# Antibody Fv variants against toxin YoeB

A loop phenylalanine, set among glutamates, marks the site this antibody Fv is modeled to cover on toxin YoeB from Epilithonimonas.

Target sequence: MARRRKLNWQFEAQQDRKEIFQYWNKKNKSKEYSKRLNQLFRRKTEALKDFPYNGHTTNLENVRVLVIEKYLIVYEIFEQEVLISRIWDGRRNPEILKLK

Starting design: VH: EVQLLESGGGLVQPGGSLRLSCAASGFTFSNYYMSWVRQAPGKGLEWVSSIRAFLGRTYYADSVKGRFTISRDNSKNTLYLQMNSLRAEDTAVYYCARTTRGGDKTAFSLEVWGQGTTVTVSS VL: QAVLTQPASLSASPGASASLTCTLRSGFNVGDYFIYWYQQKPGSPPQYLLRYNSDSDKQQGSGVPSRFSGSKDASANAGILLISGLQSEDEADYYCMIFHSSRHVFGGGTKLTVL

The predicted pose of the binder on its target:
Amino acid sequence: MARRRKLNWQFEAQQDRKEIFQYWNKKNKSKEYSKRLNQLFRRKTEALKDFPYNGHTTNLENVRVLVIEKYLIVYEIFEQEVLISRIWDGRRNPEILKLK
Amino acid sequence: EVQLLESGGGLVQPGGSLRLSCAASGFTFSNYYMSWVRQAPGKGLEWVSSIRAFLGRTYYADSVKGRFTISRDNSKNTLYLQMNSLRAEDTAVYYCARTTRGGDKTAFSLEVWGQGTTVTVSS
Amino acid sequence: QAVLTQPASLSASPGASASLTCTLRSGFNVGDYFIYWYQQKPGSPPQYLLRYNSDSDKQQGSGVPSRFSGSKDASANAGILLISGLQSEDEADYYCMIFHSSRHVFGGGTKLTVL
């Protein structure tokens, strides 16, 4: 029987997501884009429970990146779970993440 | 050759502090999870703390949480354990261990171990 | 209640086999975990032996003889380390471990005596 991993959102990723939604709600004076983006984040990250290796590789073997719109979803693969660790704005310099 | 070398152990009174170091060589230190595991005299292995390669997130056994701080300096290839408020039950050999990435990239064996450094907490 | 339970000691004759058990506490299912095994001789650090999840998902440590193997007994909720063709140098302490919630959880260890 295939083992299905749990999906967990780390505190930092939850804060990243909150800040992204606040930015777009204010900029657009509407919640429509942030609602659509949230649905997309949820759908794409839920798929990692079944397909954890679908994201782009990094220099760290258990760390991968899923690209959603202009955002980088940085996640970590463990034996029994996938941790959503950060959401990074793809237009910013990713050097601060220390990933290659 | 992959090597881990612990240092900084010694005799300390209860309530005292020590800082352990683990010098790493022979591998790309910044890419690996690192752990401290201890063994009290005549007892089994007890995991103490781990630090991730990504974001430097740390994890602690309940027995040491709030008293011990794990850290790393990737520019010096060195792992640290700051031990504060030491107690008699902290007396042990402290091992530095590297988590292997494994063949399937999801396994977390402690494949490389140092020789250990001894901490004795005694009045 | 300890998460992993190992018998304190086990004896076996040279040339025989030893079966070392690592039983998970109620609430943990052995089918969900890799079981990692370590050997430790007096005065030395532990050495990684192997991990086992299934016959198709296992790994032998570097330089570890094939007479060391892992398995699981689902009915006993236990990981098993089998050592066949016992030799005197196999006399050591043996620890099982699981990786759970970003933590390494060790068993209490089994002292294997080869008589």

Every structure and effect on binding described here comes from computation, not experiment. Binder residues carry H: (heavy chain) or L: (light chain), target residues have no prefix, and numbering is sequential along each chain.

That phenylalanine, Phe78, starts out surrounded by H:Tyr33, H:Arg52, H:Phe108 and L:Phe99. Nearby, CDR-H2 covers a hydrophobic patch around Leu60, Val63 and Val74. Each design is built on and compared with the baseline, the best design so far.

## Design 1: H:R52N+L:Y36F

H:Arg52 (CDR-H2) forms a salt bridge with Glu76 and rests on Phe78, while L:Tyr36 (CDR-L1) hydrogen-bonds to Glu79. Modeled together, the mutations appear to impair binding. No reliable pose emerges, and the effects of removing the charge and the hydroxyl cannot be separated.

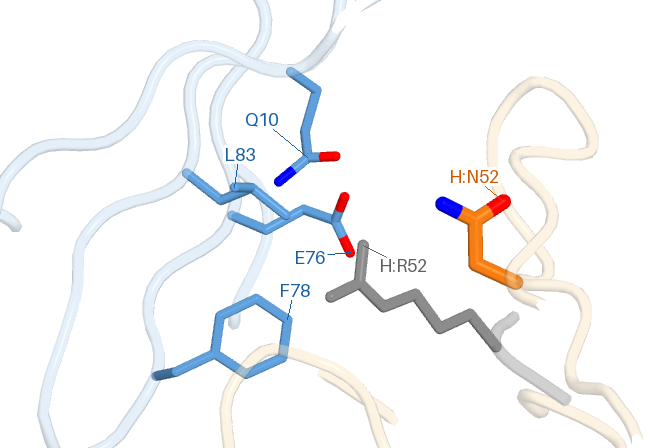
H:R52N, with the old side chain gray, the new one orange, and target Gln10, Glu76, Phe78 and Leu83 blue. The close-ups each come from a single predicted structure, whose polar contacts are dashed; the text counts only contacts that most of the models share.

## Design 2: L:S101E

L:Ser101 (CDR-L3) only grazes Glu81. Following the mutation, the Fv is predicted to bind about as strongly as before. The glutamate brushes Gln80 and Glu81, probably too lightly for its charge to matter. Serine stays.

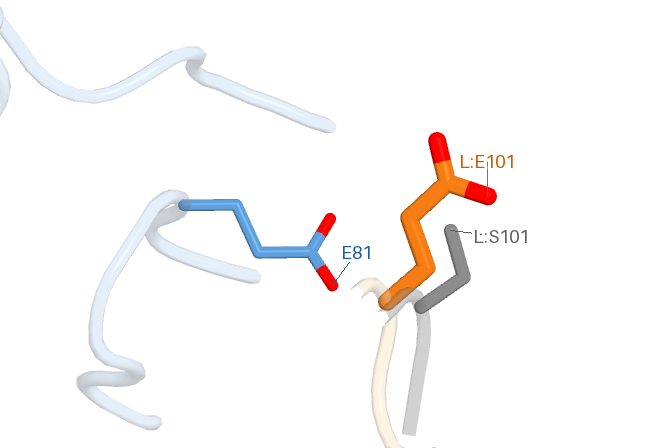
L:S101E beside target Glu81.

## Design 3: H:T106A

H:Thr106 (CDR-H3) makes glancing contact with Tyr53, Ile77 and Glu79. Predicted affinity with alanine stands below the baseline's. The complex is too uncertain to interpret, and threonine's faint contacts do not explain the loss.

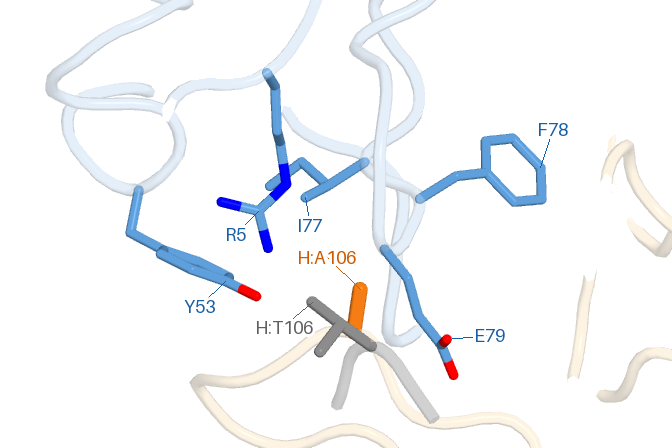
H:T106A with target Tyr53, Ile77 and Glu79.

## Design 4: L:Y36L

L:Tyr36 both packs against Glu79 and hydrogen-bonds to it. Leucine is modeled in its place and appears to impair binding. There is no dependable pose, but leucine and the earlier phenylalanine both lack a hydroxyl, suggesting that the Glu79 carboxylate needs its donor.

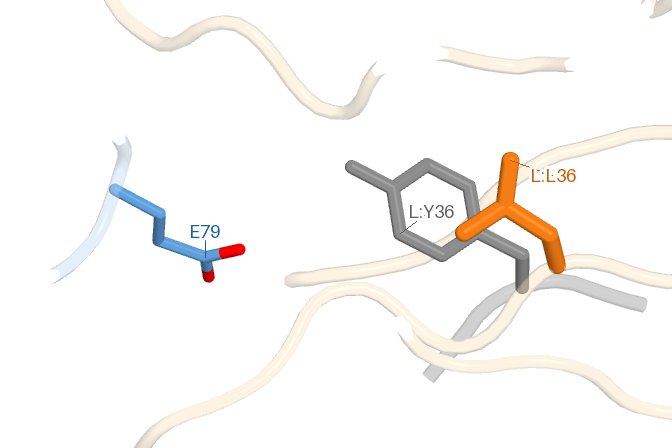
L:Y36L beside target Glu79.

## Design 5: H:T106L

H:Thr106, at the fringe of Tyr53, Ile77 and Glu79, now becomes a larger, nonpolar residue. The Fv is predicted to bind more weakly and cannot be placed with confidence. Since shrinking and enlarging both hurt, threonine's particular shape or hydroxyl may support the loop.

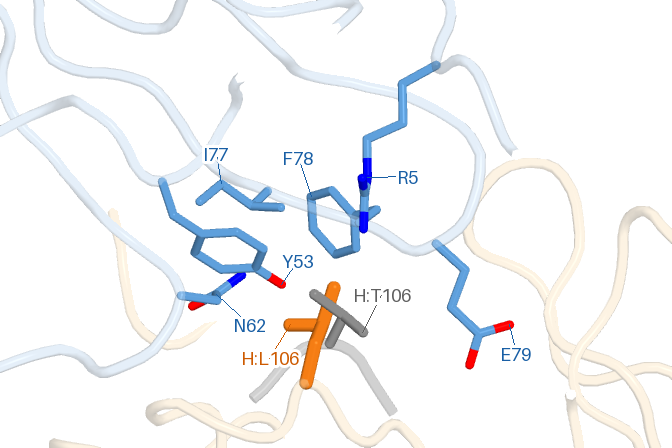
H:T106L with target Tyr53, Asn62, Ile77 and Glu79.

## Design 6: H:K105P+L:Y33F

H:Lys105 (CDR-H3) has no consistent target contact, and L:Tyr33 (CDR-L1) leans on Gln80. Computed affinity falls below the baseline's, with no trustworthy pose. Proline may restrict the loop backbone, though the missing tyrosine hydroxyl could also contribute.

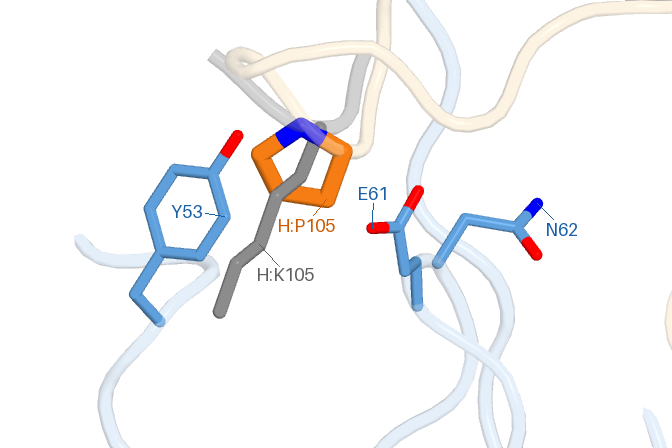
H:K105P with target Tyr53, Glu61 and Asn62.

## Design 7: H:T106S+L:D32P

H:Thr106 skims Tyr53, Ile77 and Glu79, while L:Asp32 (CDR-L1) shares a backbone hydrogen bond with Gln80. The modeled pair appears to weaken binding, and its contacts are unresolved. Serine loses threonine's branching and proline may distort CDR-L1, so either could be responsible.

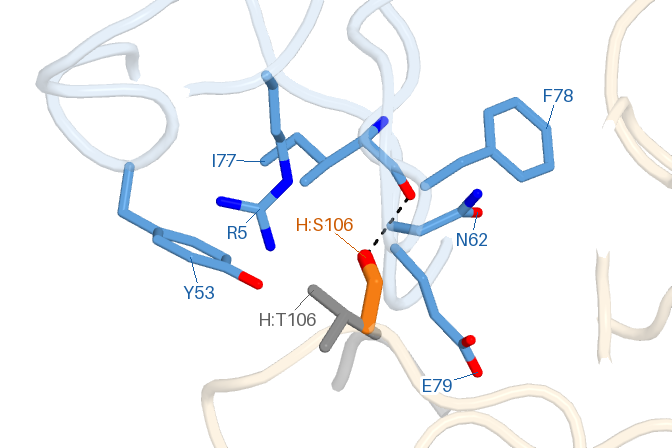
H:T106S with target Tyr53, Asn62, Ile77 and Glu79.

## Design 8: L:S102R

L:Ser102 (CDR-L3) scarcely reaches Phe78 and Glu81. Following the mutation, the Fv is predicted to bind more strongly. Arginine lies against Phe78 and Leu83 and forms a salt bridge with Glu81, while H:Phe54 gains contact with Arg86. The longer side chain probably serves both the nonpolar surface and the acid beside it. This becomes the baseline.

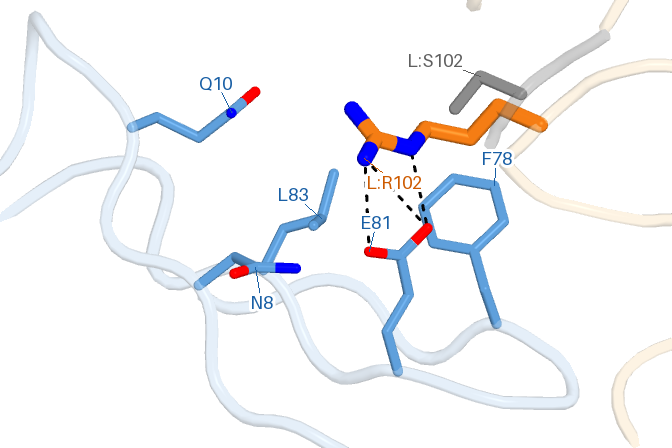
L:S102R with target Phe78, Glu81 and Leu83.

## Design 9: H:F54I+H:T106Q

In this baseline, H:Phe54 (CDR-H2) contacts Leu60, Val74, Glu76, Ser85, Arg86 and Leu99, and H:Thr106 rests on Asn62. Predicted affinity after both mutations stands below the baseline's. Isoleucine reaches only Leu60, Val63 and Glu76, glutamine meets Ile77, and H:Arg52 gains packing against Phe78. Poorer filling of the hydrophobic patch is plausible, but position 106 is also sensitive.

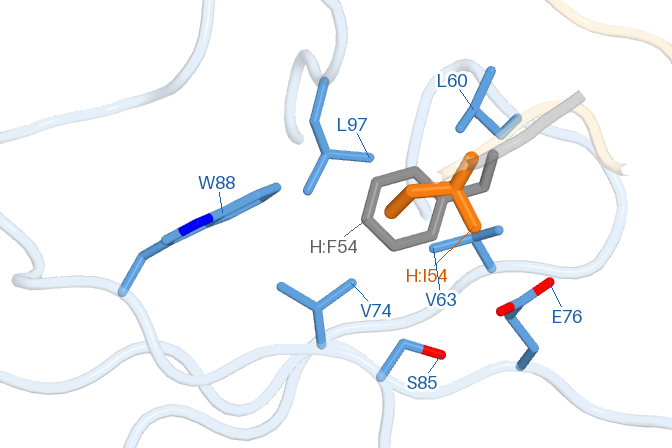
H:F54I with target Leu60, Val63, Val74 and Glu76.

## Design 10: H:S109G

H:Ser109 (CDR-H3) makes no lasting contact with the target. Glycine is modeled here and appears to enhance binding. It only grazes Glu79, but backbone hydrogen bonds now link H:Phe108 with Glu79 and L:Phe99 with Gln80. H:Arg52 settles against Phe78 and loses a hydrogen bond to Gln10. Removing the side chain may let the neighboring loops seat better. The mutation is carried forward.

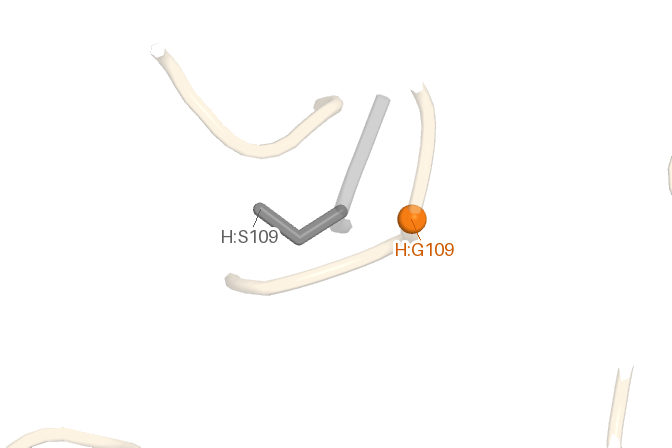
H:S109G, with no target residue near enough to draw.

## Design 11: L:F34Y+L:R102Y

L:Phe34 (CDR-L1) touches Glu79, and L:Arg102 engages Phe78, Leu83 and Glu81. Following both mutations, the Fv is expected to bind about as strongly as before. L:Tyr34 keeps the Glu79 contact, L:Tyr102 meets Phe78 and hydrogen-bonds to Glu81, and H:Arg52 regains its bond to Gln10. Tyrosine may substitute for arginine's mix of packing and polar contact. Neither mutation is kept.

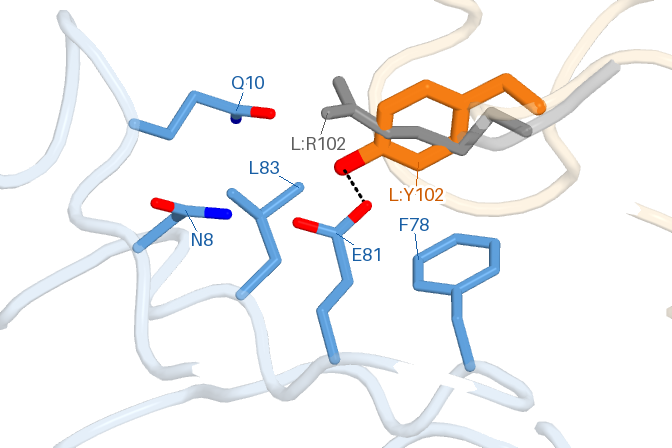
L:R102Y with target Phe78, Glu81 and Leu83.

## Design 12: H:G102D

H:Gly102 (CDR-H3) makes a backbone hydrogen bond with Glu61. Computed affinity with aspartate stands below the baseline's. The new residue holds no stable contact, perhaps because Glu61 repels it or the loop needs glycine's backbone freedom.

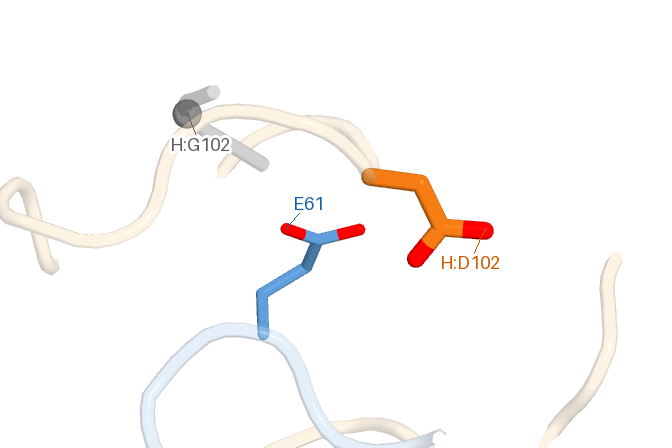
H:G102D near target Glu61, with the old binder overlaid on the new pose.

## Design 13: H:R52T+H:A107Y

H:Arg52 pairs with Glu76 and lies against Phe78, while H:Ala107 (CDR-H3) brushes Glu79. The modeled combination appears to enhance binding. Both new residues touch only lightly, threonine at Glu76 and Phe78, tyrosine at Glu79. Elsewhere, H:Asn31 gains packing with Asn59 and a backbone-to-backbone hydrogen bond with Glu61, H:Tyr32 meets Glu61, and L:Phe34 leaves Glu79. The benefit may come from a closer fit of CDR-H1, though neither mutation can be credited alone. Both enter the baseline.

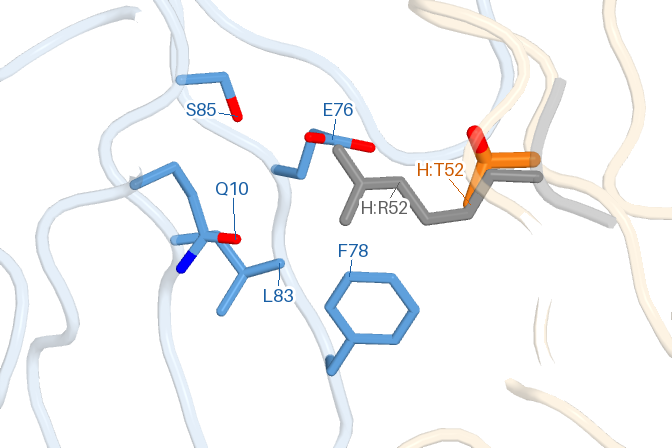
H:R52T with target Gln10, Glu76 and Phe78.

## Design 14: H:F54W

H:Phe54 now sits among Leu60, Val63, Val74, Glu76, Ser85, Arg86 and Trp88. With tryptophan, the Fv is predicted to bind more weakly. The ring loses Glu76 and Ser85, and backbone hydrogen bonds from H:Gly102 to Glu61 and H:Thr106 to Tyr53 disappear. The extra bulk may shift the Fv enough to disturb CDR-H3.

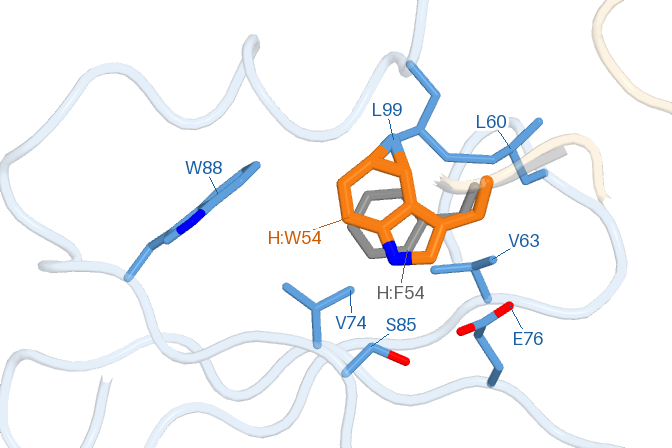
H:F54W with target Leu60, Val63, Val74 and Trp88.

## Design 15: L:S101E

In the current baseline, L:Ser101 lightly touches Gln80 and Glu81. Predicted affinity after the mutation stands about level with the baseline's. A backbone hydrogen bond to Gln80 forms without evident benefit, consistent with a tolerant edge position. Serine is retained.

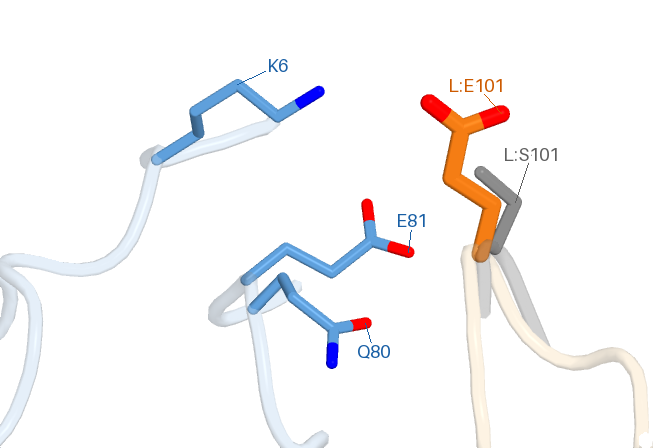
L:S101E with target Lys6, Gln80 and Glu81.

## The resulting Fv: H:R52T+H:A107Y+H:S109G+L:S102R

Design 13 is the best overall. It is predicted to bind far better than the start, with moderate confidence in the modeled interface.

Final sequence: VH: EVQLLESGGGLVQPGGSLRLSCAASGFTFSNYYMSWVRQAPGKGLEWVSSITAFLGRTYYADSVKGRFTISRDNSKNTLYLQMNSLRAEDTAVYYCARTTRGGDKTYFGLEVWGQGTTVTVSS VL: QAVLTQPASLSASPGASASLTCTLRSGFNVGDYFIYWYQQKPGSPPQYLLRYNSDSDKQQGSGVPSRFSGSKDASANAGILLISGLQSEDEADYYCMIFHSRRHVFGGGTKLTVL

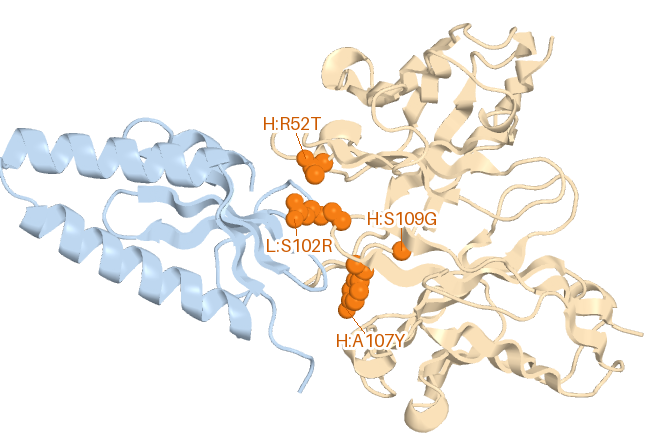
The whole final complex, with the target pale blue, the binder pale orange, and side chains that differ from the start as orange spheres.

## What YoeB wants from a binder

The predictions favor aromatic cover of Phe78 by H:Tyr33, H:Phe108 and L:Phe99, along with phenylalanine at H:54 on the hydrophobic patch. The surrounding acids suit donors and positive charges: L:Tyr36 for Glu79, H:Arg57 for Glu12 and Glu76, and a long side chain at L:102 that packs against Phe78 while reaching Glu81. Arginine serves there, and tyrosine may too.

Backbone fit also seems important. The models favor glycine at H:102 and H:109 and threonine at H:106. The H:Arg52 salt bridge is dispensable, at least when threonine replaces it alongside H:Tyr107.

The predictions argue against tryptophan at H:54, aspartate at H:102, leucine at L:36, and alanine or leucine at H:106. Isoleucine at H:54, phenylalanine at L:36 and prolines at H:105 or L:32 are also suspect, though each is tested only beside another mutation.